Target, a bacterial DUF4258 domain-containing protein: MSIAEIRAYIVKQDFKITDHAFEEMTADDLVFQDVISGVMNGEIIENYPTAYPLSAVLINGKIKDGGPIHICVSLPPLVKIITVYRPDPEKWIDDFRKRRL

Starting nanobody (VHH): QVQLVESGGGSAQPGGSLRLSCAVSGSLDGAAYIGWFRQAPGKQRELVARIDGFTGSINYADSVKGRFTISRDNGWNTVYLQSNSLKPEDSAVYYCNVKFGLDPDSERYAYWGQGTQVTVSS

The predicted pose of the binder on its target:
């Protein structure tokens, strides 16, 4: 499953944001456009094929000011924004692409 | 909001078994971890068993590995802890826990049940 397929759902507005993702956005001062920009400019850095209830991926992208954003999104045909946050540089390395061990 | 209600606690003899249940109500969309913790009198709450909702990985505390099994039903309506070969050291209040988000160390989006007492006679 490629990021291009996820982006197609985003462009046609065929997706949802979970209540939890919305709470995270509020807590991290992220707006809807930050999430969209991150998906459109980012890259898949982790895959969760066994995620419940839907398989999902983690996208590392950037918001308008250049800061990093992580977006966990379920795969088509039911695209949901599951988790959204500003990644902590103490927990992520390689420009936020890899977990610090 | 998610609500968690534990049941199945009680008294057991050494070597016995108990099956703990956690009834889940509300949405688990975005839940990264669901599991069981326990707290004995005068001690800190400790992890017993946890399922990673994104990877499917299961983590057990060393003290229960091979004796306890965490599981769930297909709809995530109930999470179970099958506790076999019980020892007096397993006596504690057992709590069901859900954490949302990908930070396993954060309590920011964590929800807890009320707890159920397990007592193993000495």
């Amino acid at each position: 499953m490629s990021i291009a397929e996820i982006r197609a759902y985003i462009v046609k507005q065929d997706f949802k944001i979970t209540d939890h993702a919305f709470e995270e956005m509020t807590a991290d001062d992220l707006v809807f456009q930050d999430v969209i920009s991150g998906v459109m400019n980012g890259e898949i850095i982790e895959n969760y094929p066994t995620a419940y209830p839907l398989s999902a991926v983690l996208i590392n992208g950037k918001i308008k000011d250049g800061g990093p954003i992580h977006i966990c999104v379920s795969l088509p045909p039911l695209v949901k924004i599951i988790t959204v946050y500003r990644p902590d540089p103490e927990k992520w390395i390689d420009d936020f692409r890899k977990r610090r061990l | 909001q998610v609500q968690l209600v534990e049941s199945g606690g009680g008294s057991a003899q050494p070597g016995g078994s108990l099956r703990l249940s956690c009834a889940v109500s509300g949405s688990l969309d975005g839940a990264a971890y669901i599991g069981w913790f326990r707290q004995a009198p005068g001690k800190q709450r400790e992890l017993v068993a946890r399922i990673d909702g994104f990877t499917g990985s299961i983590n057990y505390a060393d003290s229960v590995k091979g004796r306890f099994t965490i599981s769930r039903d297909n709809g995530w309506n109930t999470v179970y802890l099958q506790s076999n070969s019980l020892k007096p050291e397993d006596s504690a209040v057992y709590y069901c826990n859900v954490k949302f988000g990908l930070d396993p160390d954060s309590e920011r989006y964590a929800y807890w049940g009320q707890g159920t007492q397990v007592t193993v006679s000495s």

The site combined a helical stretch of the target (including His20, Glu23, Glu24 and Asp28), strands (Tyr48, Leu58, Cys72, Lys80, Ile82, Thr83 and Tyr85) and loops (Thr18, Thr50 to Leu54, Lys91 and Arg99). At the start, the binder's CDR1 lay near target Thr18 and Lys80, CDR2 met the strands and the loop around Tyr52, and CDR3 ran from the helix to Lys91. Residues are numbered sequentially along each chain, without an antibody numbering scheme, and all replacements were in the binder. Every structure and binding outcome described here was predicted by computation, and none was measured.

## Mutant 1: F54T

F54T, in CDR2, ranked far lower than the starting design. Binder Phe54 had rested against target Tyr48, Cys72 and Ile82, with a backbone hydrogen bond to Ala51. The mutant could not be placed reliably on the target. Threonine is probably too small and polar to cover this largely hydrophobic patch.

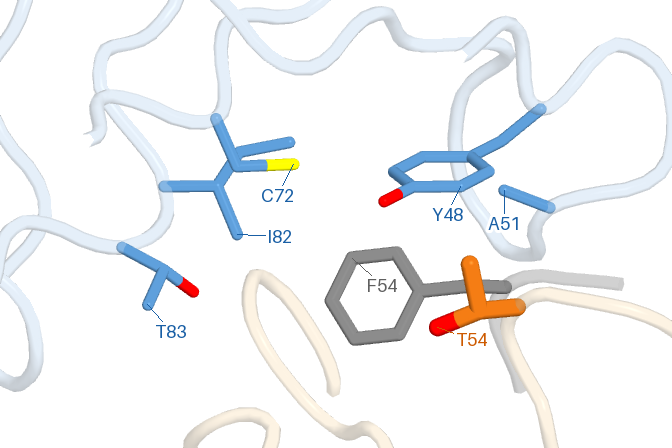
F54T beside target Tyr48, Cys72 and Ile82, with the old side chain gray, the new one orange and target residues blue. Dashes in these pictures mark polar contacts in a single prediction; the description keeps to bonds found in a majority of the models.

## Mutant 2: G101S/R108D

The predicted effect of G101S/R108D, both in CDR3, was strongly negative, and no dependable binding mode emerged. The backbone of binder Gly101 had hydrogen-bonded to target His20, and binder Arg108 had formed a salt bridge with target Asp28. Serine may have crowded the helix and aspartate may have repelled Asp28, but the two effects could not be separated.

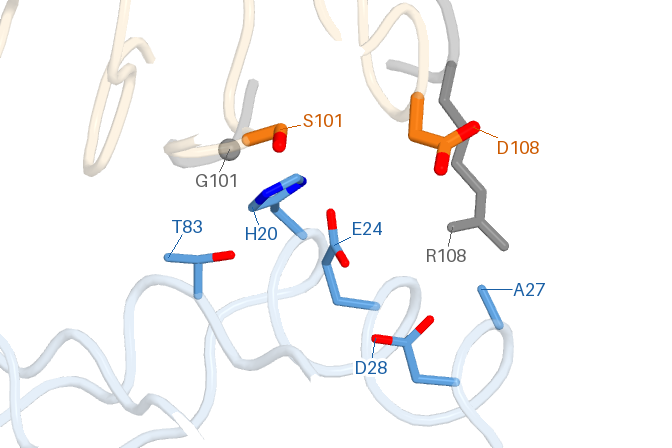
G101S/R108D near target His20, Glu24 and Asp28.

## Mutant 3: D103S

D103S, in CDR3, ranked lower, and its placement on the target was uncertain. Binder Asp103 had lain against target Lys91 in a salt bridge. Short, neutral serine cannot supply that pairing, which suggested a role for an acidic side chain here. The starting design remained the running best.

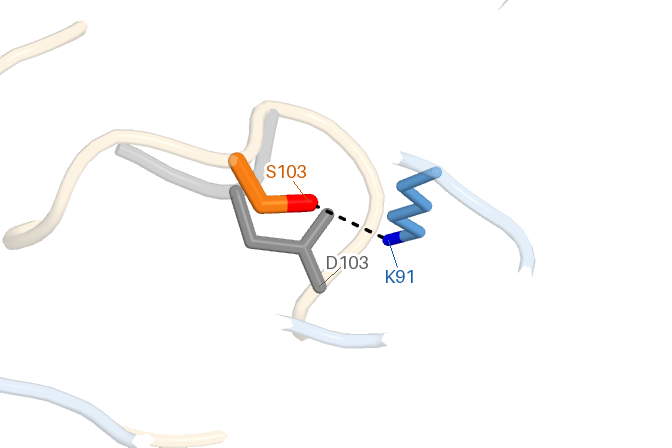
D103S next to target Lys91.

## Mutant 4: F54W

F54W ranked higher and became the running best. Tryptophan kept the contacts with target Tyr48 and Cys72 and the backbone bond to Ala51, though it no longer touched Ile82. Binder Leu102 gained contact with target Tyr48, while binder Trp76 left target Tyr52 and binder Gly101 lost its bond to target His20. The broader ring may have covered the hydrophobic patch well enough to offset these losses.

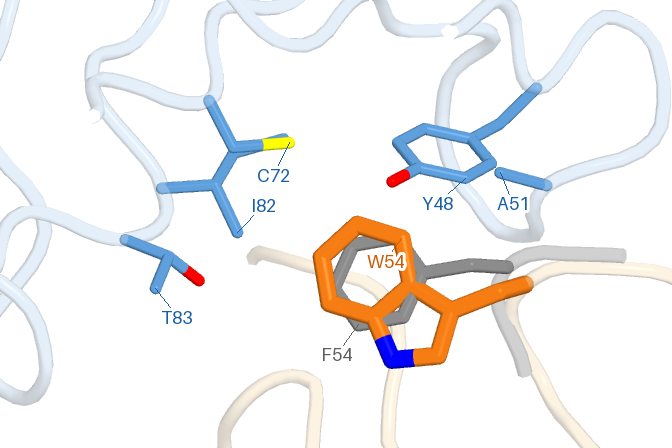
F54W among target Tyr48, Ala51, Cys72 and Ile82.

## Mutant 5: S106D

For S106D, in CDR3, the predicted effect was negative. Neither side chain made lasting contact with the target. Binder Trp54 gained a backbone bond to target Thr50 and contact with Ala51, so the contacts did not explain the decline. Extra charge may have disturbed an already acidic loop.

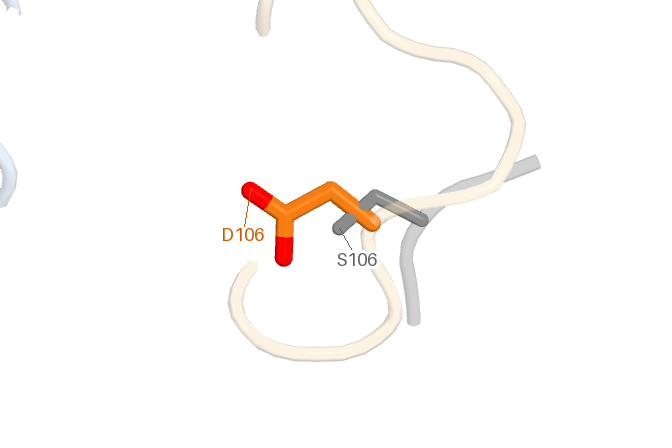
S106D, with no target residue near enough to show.

## Mutant 6: D29E/G53N

D29E/G53N, in CDR1 and CDR2, ranked higher, and both replacements were carried forward. Binder Glu29 kept the contact with target Thr18 and the salt bridge to Lys80, and the longer side chain also reached Pro53. Binder Gly53 had bonded to target Tyr52 backbone to backbone, whereas Asn53 used its side chain to bond to that backbone and also lay against the residue.

Nearby, binder Trp54 gained contact with target Ala51 and Thr83, and the backbone of framework Gly75 bonded to target Tyr52. Backbone bonds from binder Trp54 and Thr55 to target Ala51 and Thr50, respectively, were lost, as was contact between binder Arg72 and target Tyr52. The binder may have settled more snugly against this loop, but neither replacement could be credited alone.

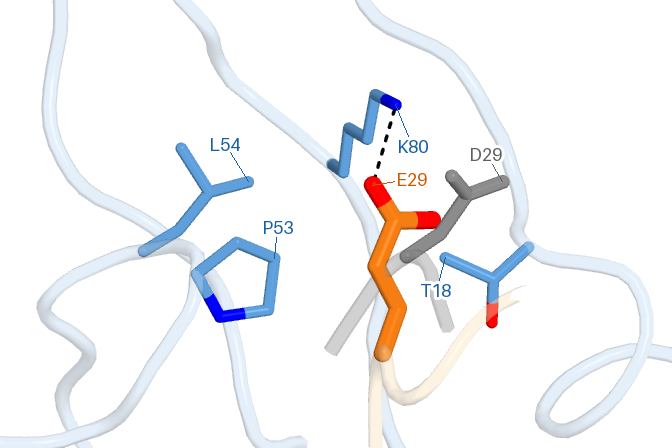
D29E beside target Thr18, Pro53 and Lys80.

## Mutant 7: G56E/G101S

G56E/G101S ranked far lower, with no trustworthy model of the complex. In the running best, Gly56 of CDR2 had only grazed target Thr50, and binder Gly101 had again bonded to target His20 through its backbone. G101S had now appeared in both of the paired mutants that fell steeply, hinting at little room beside the helix, although it was not tested alone.

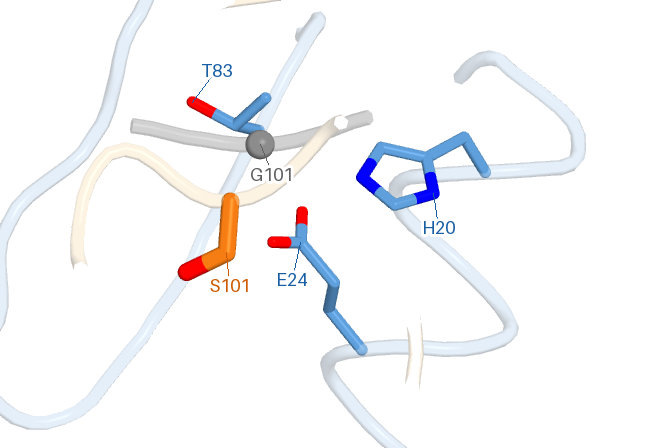
G101S near target His20, Glu24 and Thr83.

## Mutant 8: Y33F

Y33F, in CDR1, had a negative predicted effect. Neither ring engaged the target consistently, but binder Leu102 lost contact with target Tyr48. The tyrosine hydroxyl may have helped to position the binder's loops.

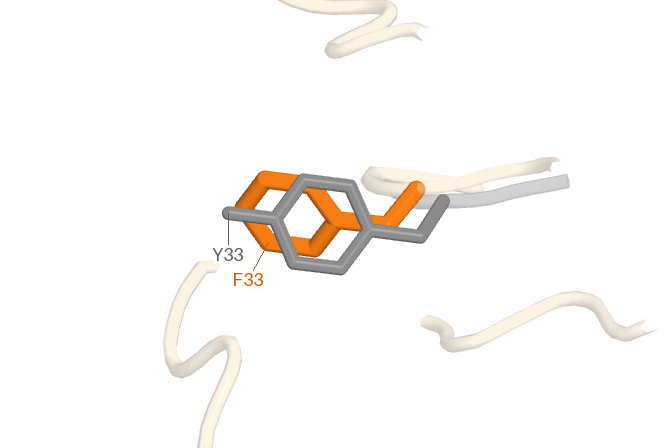
Y33F, with no target residue close by.

## Mutant 9: L102Q

L102Q, in CDR3, ranked about level with the running best and was not retained. Leucine had nestled against target Tyr48, Leu58 and Tyr85. Glutamine kept only Tyr85 among these, but hydrogen-bonded to target Arg99 through both its side chain and its backbone. The salt bridge from binder Arg108 to target Asp28 also reappeared. Polar contacts apparently made up for the lost hydrophobic ones.

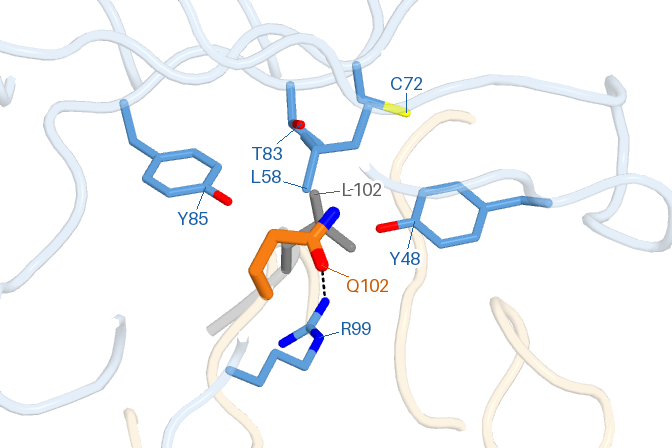
L102Q among target Tyr48, Leu58, Tyr85 and Arg99.

## Mutant 10: D103E

The predicted effect of D103E was positive, making this the running best. Glutamate stayed against target Lys91 without the salt bridge that aspartate had formed. It also touched target Tyr85 and hydrogen-bonded to Trp92 and the backbone of Asp88, while binder Leu28 gained contact with target Tyr52. The extra methylene presumably brought new partners within reach of the carboxylate.

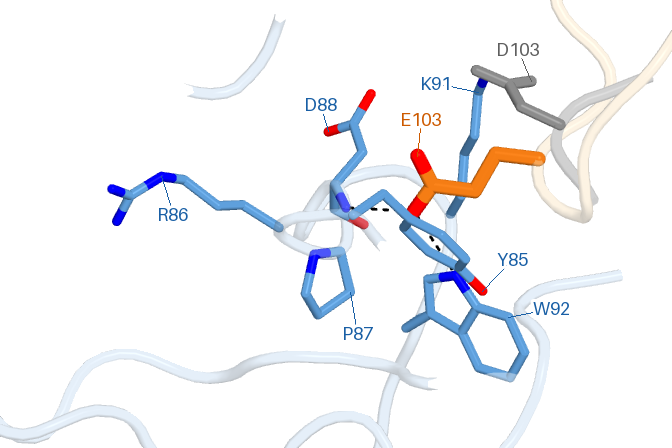
D103E near target Tyr85, Asp88, Lys91 and Trp92.

## Mutant 11: D52N

D52N, in CDR2, ranked lower. Neither residue held a persistent contact with the target, leaving the result unexplained by the interface. The carboxylate may have supported the shape of the loop carrying binder Asn53 and Trp54.

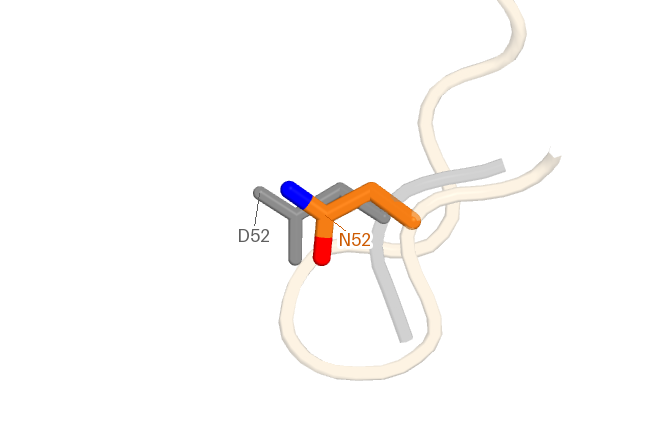
D52N, with no target residue within drawing range.

## Mutant 12: Y33F/D52N/E103D

Y33F/D52N/E103D had a strongly negative predicted effect. Binder positions 33 and 52 still made no stable target contact. Asp103 restored the salt bridge to target Lys91 but gave up Tyr85, Asp88 and Trp92. Binder Leu28, Trp54 and Leu102 lost contact with target Tyr52, Thr83 and Cys72, respectively. Backbone bonds to target Thr50 and Tyr52 returned, as did the Tyr52 contact of binder Arg72. Two replacements had been unfavorable alone and the third reversed a gain, so their costs probably accumulated.

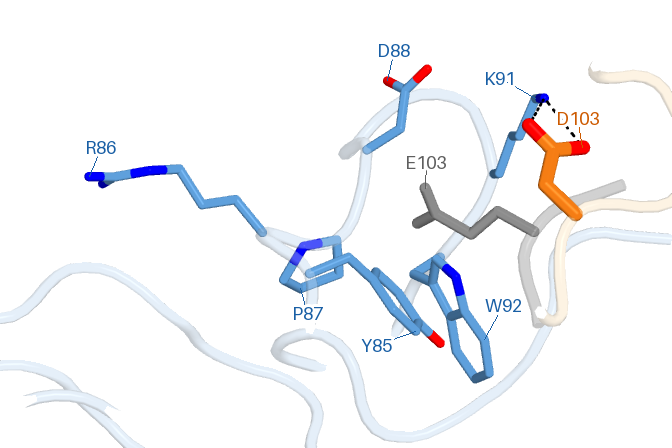
E103D near target Tyr85, Asp88, Lys91 and Trp92.

## Mutant 13: A32G/L102Q/E103D

A32G/L102Q/E103D ranked higher, and all three replacements were carried forward. Position 32, in CDR1, had no regular target contact before or after. Binder Gln102 gave up the leucine's contacts with target Leu58 and Cys72, but hydrogen-bonded to Tyr48 and Arg99 and lay against Thr83 and Tyr85. Binder Asp103 traded the wider reach of glutamate for the salt bridge to target Lys91.

L102Q alone had been neutral, and glutamate had outranked aspartate beside Leu102. The gain could therefore have come from Gly32 letting the loops adjust, or from Gln102 and Asp103 suiting each other. No mutant distinguished these possibilities.

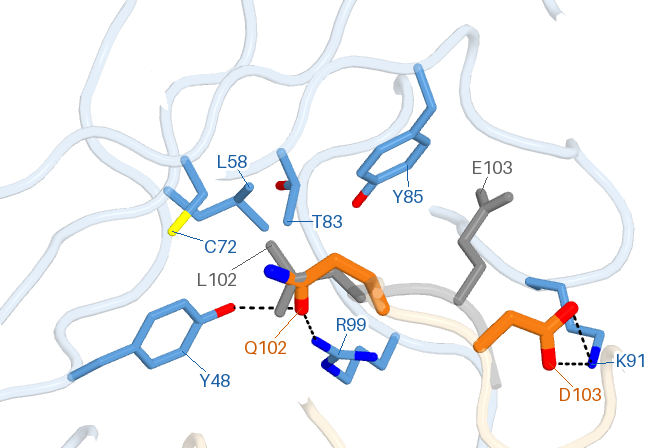
L102Q/E103D near target Tyr48, Tyr85, Lys91 and Arg99.

## Mutant 14: G101W

With G101W, the design ranked far lower. Glycine had just brushed target His20, Glu24 and Thr83, whereas tryptophan lay against Tyr85. The backbone of binder Phe100 gained a bond to target His20, but binder Gln102 lost its hydrogen bonds to target Tyr48 and Arg99. The bulky ring probably displaced CDR3, consistent with the tight space suggested by the serine mutants.

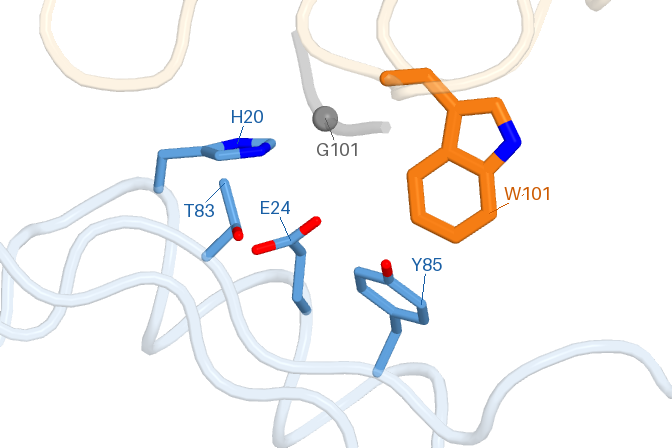
G101W among target His20, Glu24, Thr83 and Tyr85.

## Mutant 15: W54F

The predicted effect of W54F was negative. Phenylalanine kept target Tyr48 and Cys72 but did not reach Ala51 or Thr83. Binder Gln102 lost its bond to target Tyr48 and its backbone bond to Arg99, although binder Gly101 regained its bond to target His20. Tryptophan had thus been preferred in two backgrounds, probably for its larger surface.

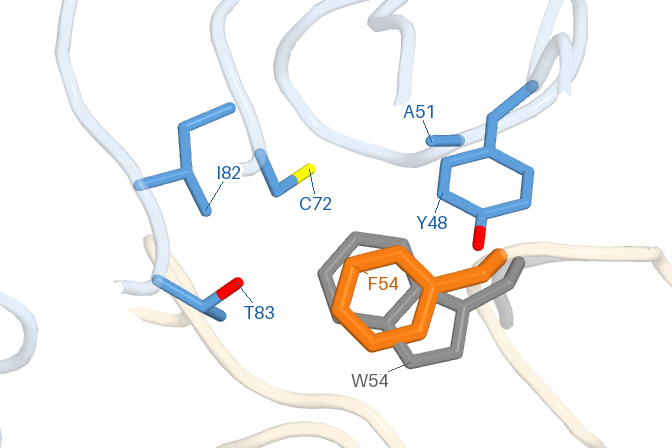
W54F beside target Tyr48, Ala51, Cys72 and Thr83.

## Mutant 16: Y109R

Y109R, in CDR3, ranked lower. Tyrosine had rested on target His20 and Glu24, while arginine kept His20 and formed a salt bridge with Glu23. Binder Asp103 gained packing against target Lys91, but the side chain of binder Gln102 lost its bond to target Arg99. A flexible ion pair seemed a poor substitute for a flat ring on this helix.

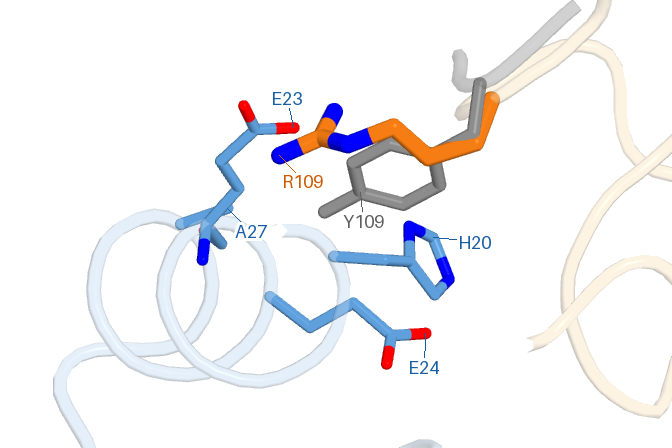
Y109R against target His20, Glu23 and Glu24.

## Mutant 17: W54F/Q102F/Y109G

For W54F/Q102F/Y109G, the predicted effect was strongly negative. Binder Phe54 again missed target Ala51 and Thr83. Binder Phe102 touched target Tyr48, Leu58, Cys72, Thr83, Tyr85 and Arg99 but made none of the glutamine's hydrogen bonds, and binder Gly109 no longer engaged the helix.

Binder Arg108 touched target Ala27 but lost its salt bridge to Asp28. The bridge from binder Asp105 to target Lys91 and the contact of binder Glu29 with target Thr18 also disappeared. Broad packing at position 102 did not rescue the design, though only W54F had been shown to be unfavorable alone.

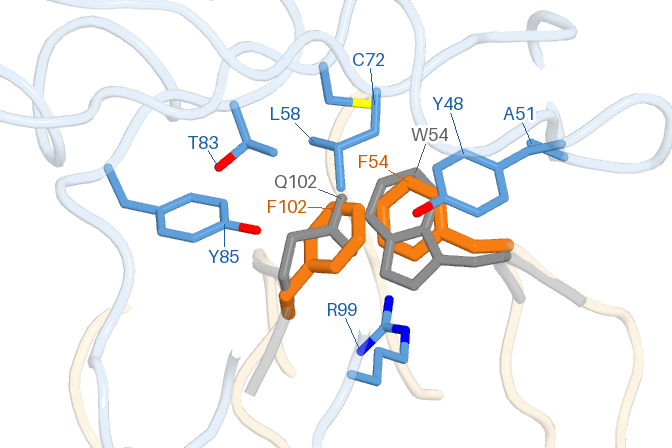
Q102F/W54F among target Tyr48, Leu58, Cys72, Tyr85 and Arg99.

## Mutant 18: F100Y

F100Y, in CDR3, left the ranking essentially unchanged and was not retained. Both rings lay against target His20, and the added hydroxyl found no evident partner on the target.

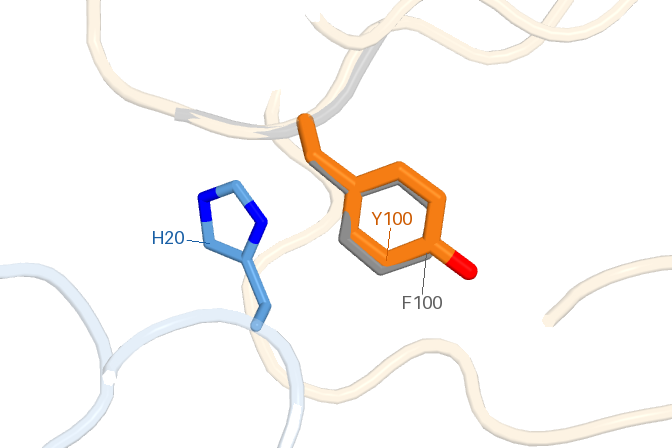
F100Y next to target His20.

## Final design and site preferences

The best design overall was mutant 13, carrying D29E/A32G/G53N/F54W/L102Q relative to the start. It ranked far higher than the starting nanobody, and its interface was predicted with confidence.

Final sequence: QVQLVESGGGSAQPGGSLRLSCAVSGSLEGAGYIGWFRQAPGKQRELVARIDNWTGSINYADSVKGRFTISRDNGWNTVYLQSNSLKPEDSAVYYCNVKFGQDPDSERYAYWGQGTQVTVSS

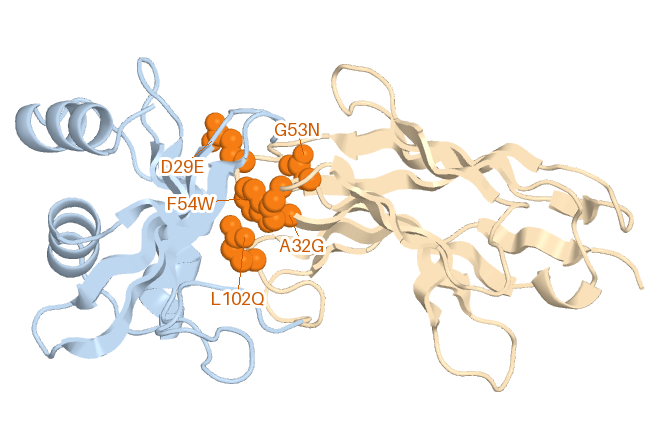
The final complex, with the target pale blue, the binder pale orange and side chains that differ from the start as orange spheres.

The predictions favored a large aromatic at binder position 54, preferably tryptophan, over target Tyr48 and Cys72. Binder Glu29 and Asn53, favored as a pair, engaged target Lys80 and Tyr52, with Leu28, Gly75 and Trp76 of the binder also meeting Tyr52.

In CDR3, the predictions favored aromatic cover of target His20 (phenylalanine or tyrosine at 100, tyrosine at 109) and glycine at 101. Position 102 accepted leucine or glutamine, the latter bonding to target Tyr48 and Arg99. Position 103 called for an acid near target Lys91: glutamate ranked higher beside Leu102, while aspartate served in the final design alongside Gly32 and Gln102. Binder Asp105 and Arg108 added salt bridges to target Lys91 and Asp28, respectively.

The changes to avoid, by these predictions, were a smaller residue at 54, bulk at 101, loss of the acid at 103 and loss of the ring at 109. Serine at 101 and aspartate at 108 were suspect but never isolated. Y33F, D52N and S106D each ranked lower without directly engaging the target, so the predictions also favored preserving these residues behind the interface.